The target was the sulfur carrier subunit of molybdopterin synthase from Acidobacteriota.

Target sequence: MSVTVFLSGHLKTFSNGDLEVPVVGEFANVGEALDSLWKIHPALRDRVLNEQGEIRTHVNIFAGTDDVKRLKGLQTRIDPGIELHIFNAVSGG

Starting nanobody (VHH) binder, numbered sequentially along the chain, as is the target: QLQLVESGGGLVQAGGSMRLSCAASRNIAFYLVGWHRQAPGKQRELVAKILLRGTDYADSVKGRFTISRDNTKNTVYLQMNSLKVEDTAVYYCAAFNVGEGRSYWGQGTQVTVSS

Backbone model:
């Protein structure tokens, strides 16, 4: 399946200028899709996750239109073709 | 301050169509934008929401309503087709800034569906 990951503009330098990153694979959940993202752009991981592998306090990830922090976090299940959105809380201003 | 202004409401016959517009005073491209409605005597309910290209709909409107956006005009639309009397409500546009955790609401526009 294909999952497209959209990144807030503050993350641009950590993804080599790419703000829209398709990842391809079989993903049971958000965490697995992000594991594929880190293989493409390794610098993103530490901006999104803390040392415990948890989503940073000032980072939000949406699976489609739902904030995964209000669901099962990285264990949130995803369907083929879903958009993941990674927001940095400082960017909204 | 973000301001939202809804327009396009009015009277329509059942089976008809109507498009609502939500014009924002600034860029809302990365806001979670939703249309909500409140019928008389009922709780306000989410009808549709959009984040970038992702959309989701209440079951009662799936296949009949379409949310879309035009970021060059800072505007989000709700196309309502195959309208039913039970769609009668005040429709509100809401924009949620995910980064700030703040919601902004319009004043609402009345949609009345007559049989």
């Amino acid at each position: 399946m294909s999952v497209t990951v959209f990144l807030s503009g503050h993350l641009k330098t950590f993804s080599n200028g790419d703000l829209e990153v398709p990842v391809v694979g079989e993903f049971a959940n958000v965490g697995e899709a992000l594991d594929s993202l880190w293989k493409i752009h390794p610098a993103l991981r530490d901006r999104v996750l803390n040392e415990q592998g948890e989503i940073r306090t000032h980072v939000n990830i949406f699976a489609g239109t739902d904030d995964v922090k209000r669901l099962k976090g990285l264990q949130t299940r995803i369907d083929p073709g879903i958009e993941l959105h990674i927001f940095n809380a400082v960017s909204g201003g | 301050q973000l301001q939202l202004v809804e327009s396009g409401g009015g009277l329509v016959q059942a089976g008809g169509s109507m498009r609502l517009s939500c014009a924002a005073s600034r860029n809302i491209a990365f806001y979670l934008v939703g249309w909500h409605r409140q019928a008389p005597g009922k709780q306000r309910e989410l009808v549709a929401k959009i984040l970038l290209r992702g959309t989701d709909y209440a079951d009662s409107v799936k296949g009949r309503f379409t949310i879309s956006r035009d970021n060059t005009k800072n505007t989000v639309y709700l196309q309502m087709n195959s309208l039913k009397v039970e769609d009668t409500a005040v429709y509100y546009c809401a924009a949620f800034n995910v980064g700030e955790g703040r919601s902004y609401w319009g004043q609402g526009t009345q949609v009345t569906v007559s049989s």

All structures and shifts in binding described here came from computation, not from measurement.

## Mutant 1: positions 50 and 100

With the starting nanobody as the template, changing isoleucine 50 to histidine and glutamate 100 to asparagine lowered computed binding. Ile50, in the binder's CDR2 loop, had only grazed the target's Thr65, and Glu100, in CDR3, had no lasting partner. The model could not place the mutant reliably, and those sparse contacts do not explain why.

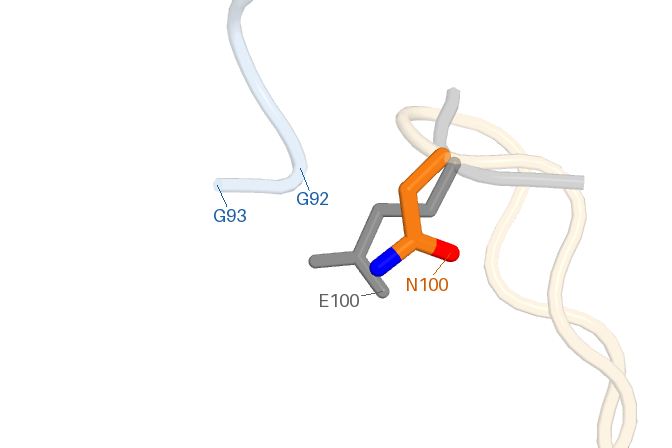
Glutamate 100 to asparagine, overlaid on the template's pose, with the old side chain gray, the new one orange and target residues Gly92 and Gly93 blue. Only one of the repeated predictions is pictured each time, with dashes for its possible hydrogen bonds; only those that persist from model to model count as bonds in the text.

## Mutant 2: positions 52 and 98

Leucine 52 to glutamate, together with valine 98 to phenylalanine, made the nanobody less likely to bind, by the model. Leu52 in CDR2 had rested against the target's Phe6 and His85, and Val98 in CDR3 against its Asn60, Phe62 and Phe87. No dependable complex emerged afterward. Both changes altered greasy contacts with a largely aromatic surface, so either could have been responsible.

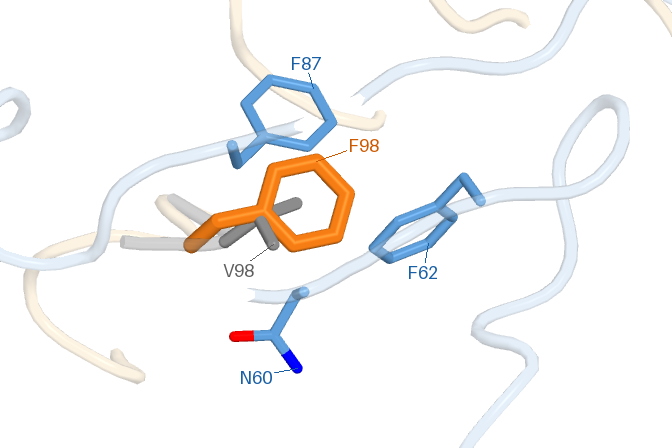
Valine 98 to phenylalanine, laid onto the template's pose beside target residues Asn60, Phe62 and Phe87.

## Mutant 3: positions 52 and 53

This mutant combined leucine 52 to tyrosine with arginine 53 to isoleucine, and computed binding went down. Next to Leu52 in CDR2, Arg53 had held the target's Glu83 through a salt bridge and a backbone hydrogen bond. The mutant's placement was uncertain. Tyrosine adds bulk while isoleucine removes a charge, and this pair could not separate the effects.

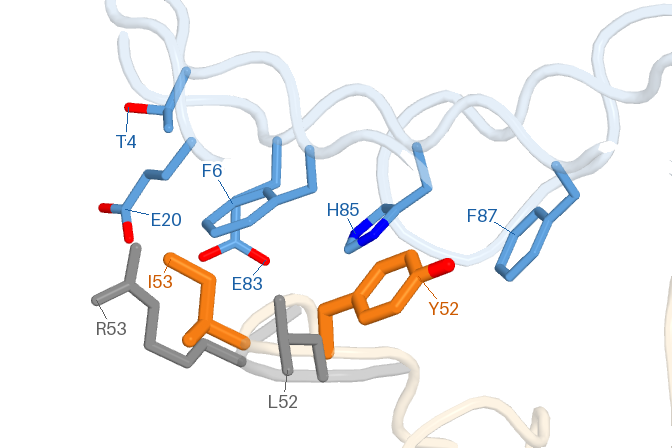
Leucine 52 to tyrosine and arginine 53 to isoleucine, overlaid on the template's pose near target residues Phe6, Glu20, Glu83 and His85.

## Mutant 4: position 53

Arginine 53 to isoleucine, made alone, reduced computed binding, and the model settled on no clear arrangement. Isoleucine can still hydrogen bond through its backbone, but it cannot pair with a carboxylate. That suggests the salt bridge to the target's Glu83 had been helping to anchor CDR2.

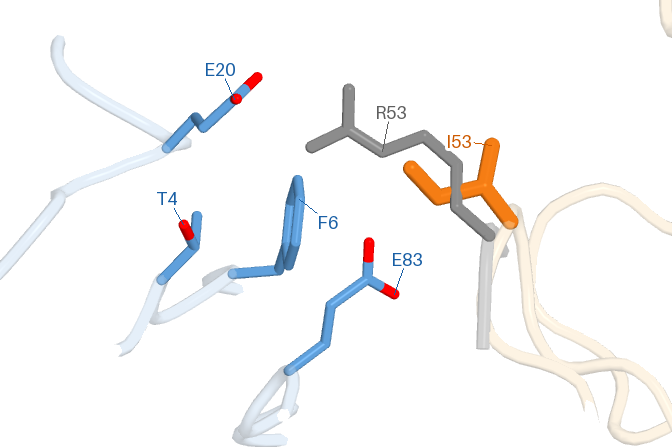
Arginine 53 to isoleucine on the template's pose, with target residues Thr4, Phe6, Glu20 and Glu83.

## Mutant 5: positions 30 and 98

With phenylalanine 30 to tyrosine and valine 98 to glutamate, the model judged binding less likely. Phe30, in CDR1, had brushed the target's Phe87, while Val98 lay against both that ring and the target's Phe62. No trustworthy structure resulted. Burying a charge against aromatic rings is usually costly, which makes the glutamate a plausible but unproven cause.

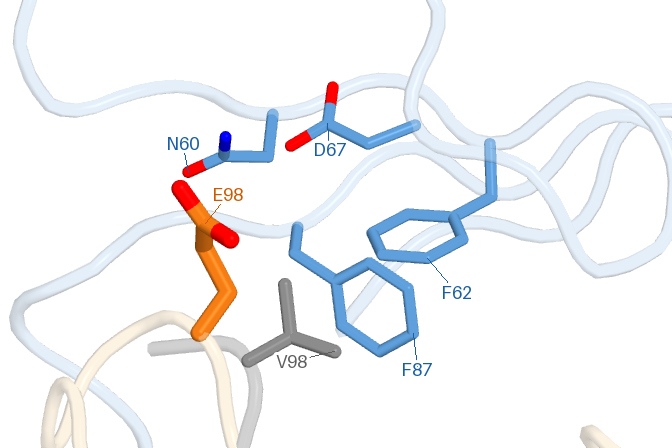
Valine 98 to glutamate, superimposed on the template's pose with target residues Asn60, Phe62, Asp67 and Phe87.

## Mutant 6: positions 97 and 100

Next came asparagine 97 to histidine and glutamate 100 to leucine, and computed binding fell. Neither CDR3 residue had touched the target consistently, and the mutant could not be positioned with confidence. The contacts offer no explanation, though a shift in loop shape is possible.

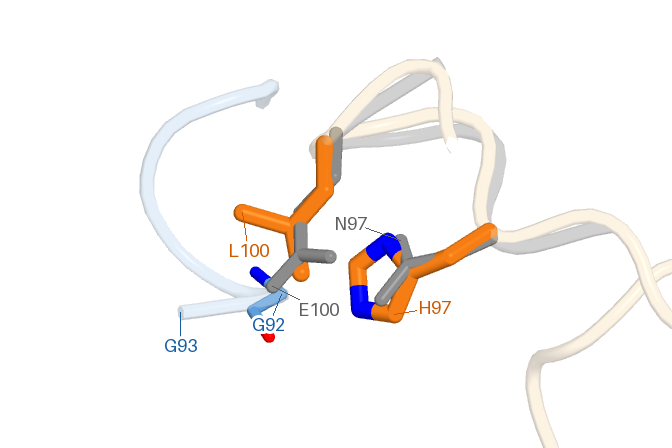
Asparagine 97 to histidine and glutamate 100 to leucine, laid onto the template's pose with target residues Gly92 and Gly93.

## Mutant 7: position 54

Changing glycine 54 to histidine left the nanobody less likely to bind, according to the model. The backbone of this CDR2 glycine had hydrogen bonded to the target's Glu83, whereas the mutant had no well-defined place on the target. With the main chain so close to the surface, a bulky ring may have been hard to accommodate.

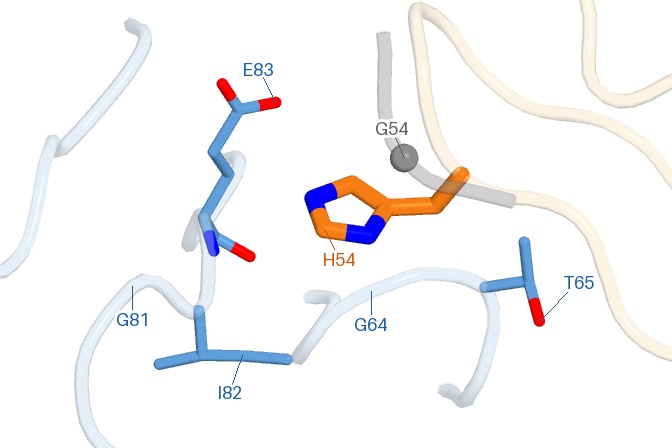
Glycine 54 to histidine, with target residues including Gly64, Thr65 and Glu83.

## Mutant 8: position 52

Leucine 52 to arginine sent computed binding sharply up. Arg52 kept the leucine's contacts with the target's Phe6 and His85, leaned on its Glu83, and formed salt bridges with its Glu20 and Glu83. Arginine probably suited this site because it can lie along aromatic rings while carrying a positive charge out to the neighboring acids. This mutant became the template.

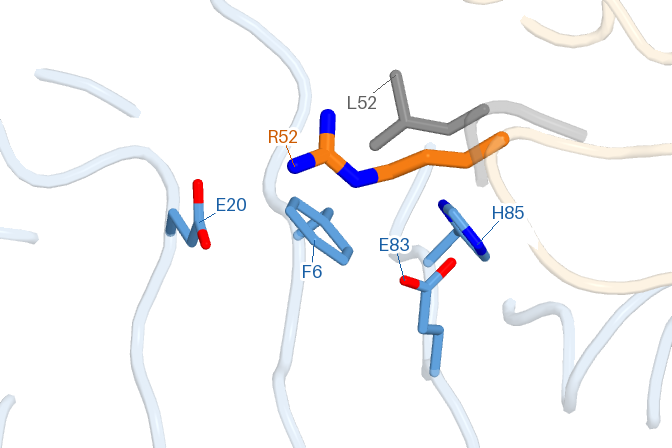
Leucine 52 to arginine among target residues Phe6, Glu20, Glu83 and His85.

## Mutant 9: positions 98 and 102

Valine 98 to tryptophan, paired with arginine 102 to serine, made binding far less likely in the model. Trp98 stayed against the target's Phe62 and Phe87 but lost the contact with its Asn60. Elsewhere, the binder's Arg52 lost its salt bridge to the target's Glu20. Position 102 in CDR3 had no stable partner before or after. The large indole may have nudged the binder out of position, though the serine could also have contributed.

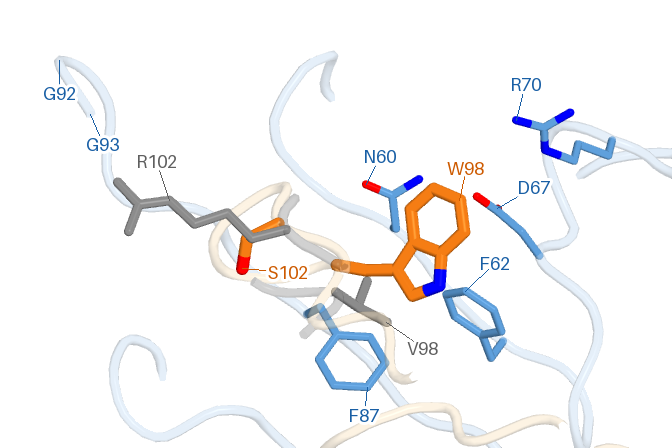
Valine 98 to tryptophan and arginine 102 to serine, with target residues including Asn60, Phe62 and Phe87.

## Mutant 10: position 49

After a change of lysine 49 to glutamate, computed binding dropped steeply. Lys49 in CDR2 had lain against the target's Thr65, hydrogen bonded to that residue's backbone and formed a salt bridge with the adjacent Asp66. The model found no convincing complex for the mutant. Because the binder's Asp56 already sat near the target's Asp66, reversing the charge probably replaced an attraction with a cluster of repelling acids.

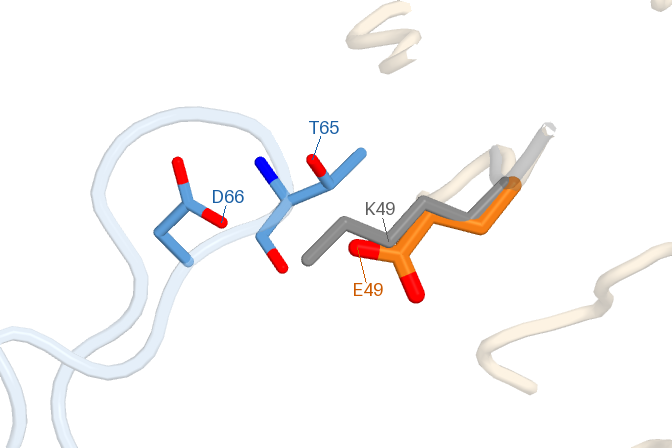
Lysine 49 to glutamate, overlaid on the template's pose beside target residues Thr65 and Asp66.

## Mutant 11: positions 52 and 98

A mutant carrying arginine 52 to isoleucine and valine 98 to proline was much less likely to bind, by the model, and its orientation was unresolved. Isoleucine could not maintain the arginine's salt bridges to the target's Glu20 and Glu83, which may account for the loss. Any effect of proline beside the target's Phe62 and Phe87 could not be read separately.

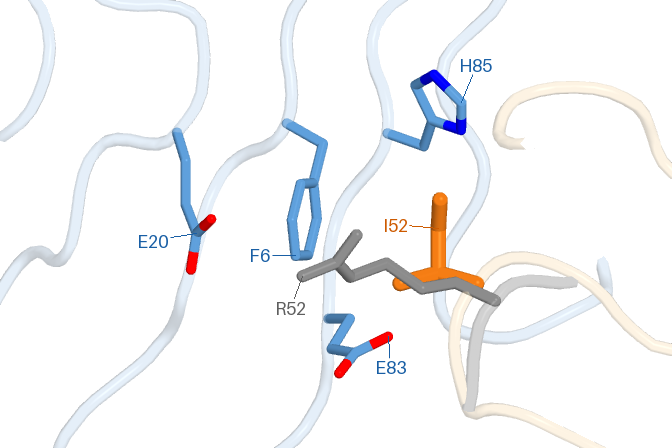
Arginine 52 to isoleucine, with target residues Phe6, Glu20, Glu83 and His85.

## Mutant 12: position 53

Arginine 53 to tyrosine took computed binding down. Tyr53 preserved the backbone hydrogen bond to the target's Glu83 but gave up the salt bridge and the close packing against that residue. As with isoleucine earlier, the likely lesson is that a backbone bond alone does not replace a positive side chain here.

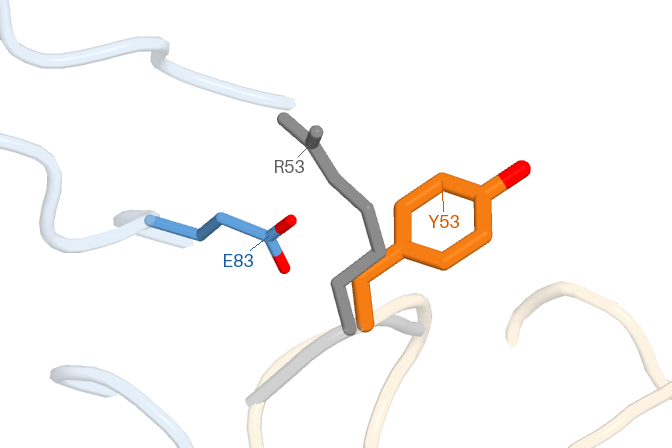
Arginine 53 to tyrosine beside the target's Glu83.

## Mutant 13: positions 53 and 98

Arginine 53 to methionine and valine 98 to methionine together produced a large fall in computed binding. The new contacts were too uncertain to interpret. Methionine is long and flexible like arginine but has no charge to offer the target's Glu83, and at binder position 98 it may have fitted the target's Phe62 and Phe87 less neatly than compact valine.

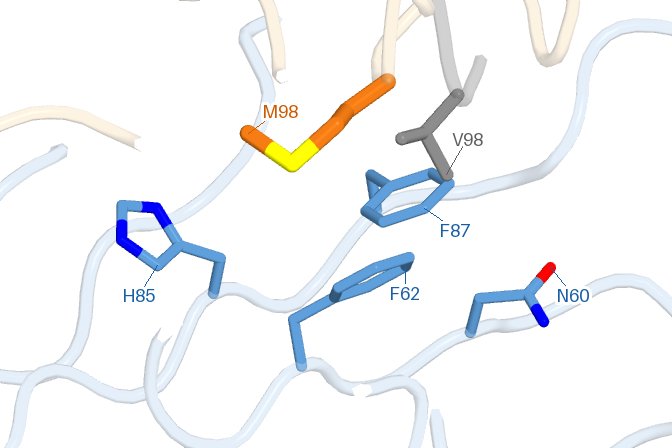
Valine 98 to methionine, with target residues Asn60, Phe62, His85 and Phe87.

## Mutant 14: positions 98 and 102

When valine 98 to tryptophan came with arginine 102 to leucine, the model rated binding far less likely. Trp98 touched the target's Asn60, Phe62 and Phe87 just as valine had, and binder position 102 still had no regular partner, so the contacts leave the drop unexplained. Both tryptophan mutants also removed Arg102, making the added bulk and the lost charge impossible to tell apart.

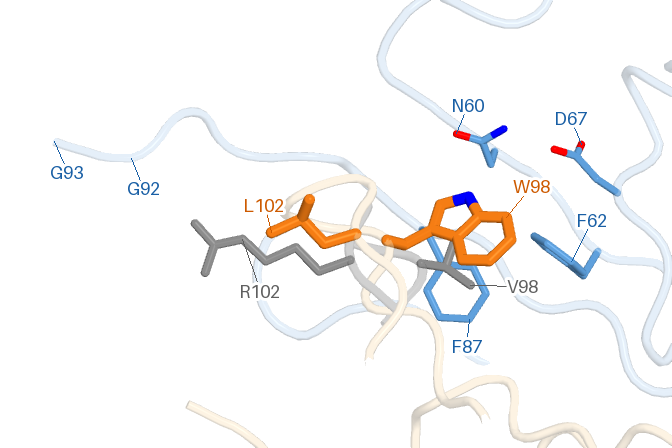
Valine 98 to tryptophan and arginine 102 to leucine, with target residues including Asn60, Phe62 and Phe87.

## Mutant 15: positions 54 and 100

Glycine 54 to serine, combined with glutamate 100 to arginine, raised computed binding. In this template, Gly54 had only skimmed the target's Thr65 and Glu83. Ser54 nestled against the target's Gly64 and hydrogen bonded to its Glu83 through both backbone and side chain, while Arg100 made glancing contact with its Val90.

In exchange, the binder's Leu51 lost a contact with the target's Thr65, and Arg52 lost its salt bridge to the target's Glu20 and its packing against Glu83. A small hydroxyl group may have fitted where histidine did not, although the charge reversal at position 100 could share the credit. Both changes entered the template.

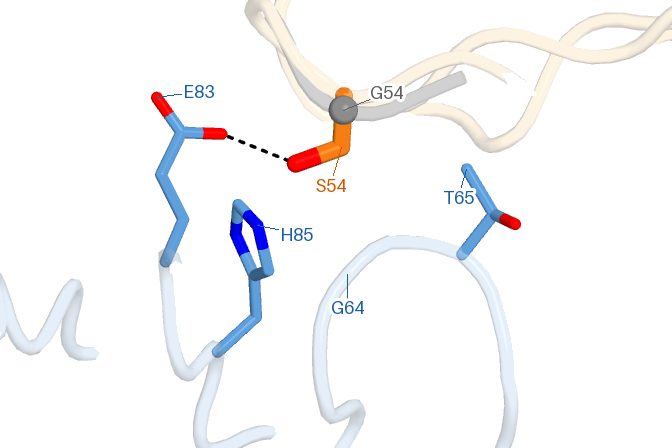
Glycine 54 to serine among target residues Gly64, Thr65, Glu83 and His85.

## Mutant 16: positions 98 and 99

With valine 98 to proline and glycine 99 to leucine, the nanobody was more likely to bind, by the model. Pro98 remained against the target's Phe62 and Phe87 but no longer against its Asn60. Gly99 had shared a backbone hydrogen bond with the target's Val90, which Leu99 traded for contact with the target's Phe87. The binder's Phe30 also settled onto that ring.

Fuller nonpolar cover of the ring may have outweighed the lost bond, and proline may have stiffened CDR3, but neither change was tested alone. The pair was carried forward in the template.

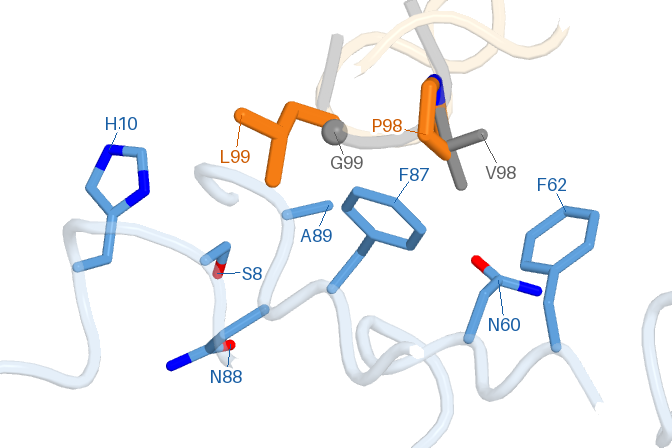
Valine 98 to proline and glycine 99 to leucine, with target residues including Asn60, Phe62 and Phe87.

## Mutant 17: positions 30 and 99

Phenylalanine 30 to methionine, along with leucine 99 to tyrosine, cut computed binding heavily. Met30 made only faint contact with the target's Phe87, where Phe30 had been snug. Tyr99 kept touching that ring and also reached the target's Ser8 and Val90, while the binder's Pro98 gained a backbone hydrogen bond to the target's Asn60. Extra contacts were therefore no guarantee. Losing the aromatic partner at position 30 may have cost more, or tyrosine may have strained the loop.

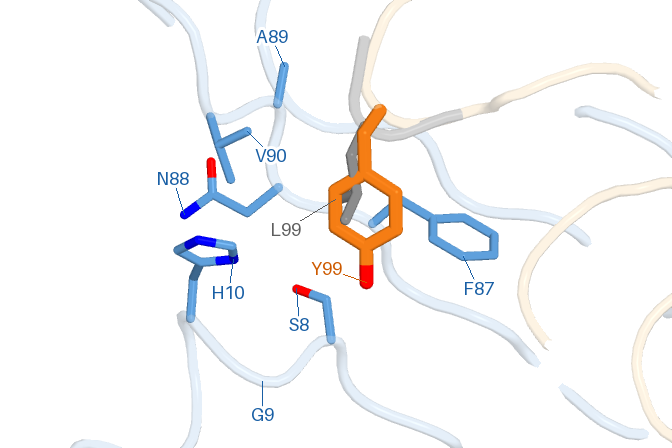
Leucine 99 to tyrosine, with target residues including Ser8, Phe87 and Val90.

## Mutant 18: position 51

Changing leucine 51 to threonine made the nanobody far less likely to bind in the model. Leu51 in CDR2 had been tucked against the target's Phe62, His85 and Phe87, and without it no reliable complex was predicted. Threonine is shorter and more polar, so it probably left that aromatic patch poorly covered.

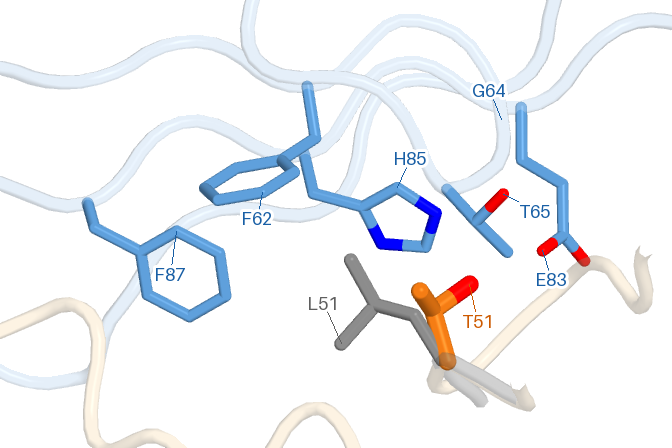
Leucine 51 to threonine, laid onto the template's pose with target residues including Phe62, His85 and Phe87.

## What the target wants from a binder

The best design was mutant 16, which the model found far more likely to bind than the starting nanobody, with a confidently predicted interface. It carried leucine 52 to arginine, glycine 54 to serine, valine 98 to proline, glycine 99 to leucine and glutamate 100 to arginine.

Final sequence: QLQLVESGGGLVQAGGSMRLSCAASRNIAFYLVGWHRQAPGKQRELVAKILRRSTDYADSVKGRFTISRDNTKNTVYLQMNSLKVEDTAVYYCAAFNPLRGRSYWGQGTQVTVSS

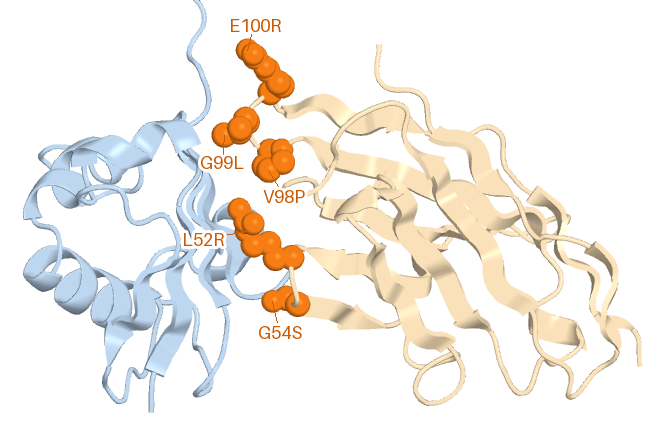
The whole final complex, with the target pale blue, the binder pale orange and the side chains that differ from the start as orange spheres.

The predictions favored nonpolar cover for the aromatic face of the target's strands, around Phe62, His85 and Phe87. The binder's Leu51 lay across that patch, while Phe30, Pro98 and Leu99 gathered around the target's Phe87.

Around that face, they favored positive side chains opposite the target's acids. The binder's Lys49 paired with the target's Asp66 and joined Leu32 against the target's Thr65. Arginine was preferred at binder positions 52 and 53, though the roles shifted: in the final model, Arg52 lay on the target's Phe6 and His85, while Arg53 made the salt bridges to its Glu20 and Glu83. A small hydrogen-bonding side chain appeared to suit binder position 54.

On the binder, the predictions argued against an acid at 49, a short polar residue at 51, an uncharged one at 53 and a bulky one at 54. Large or acidic side chains at 98 also accompanied lower computed binding, but always alongside another change, so that warning is less certain.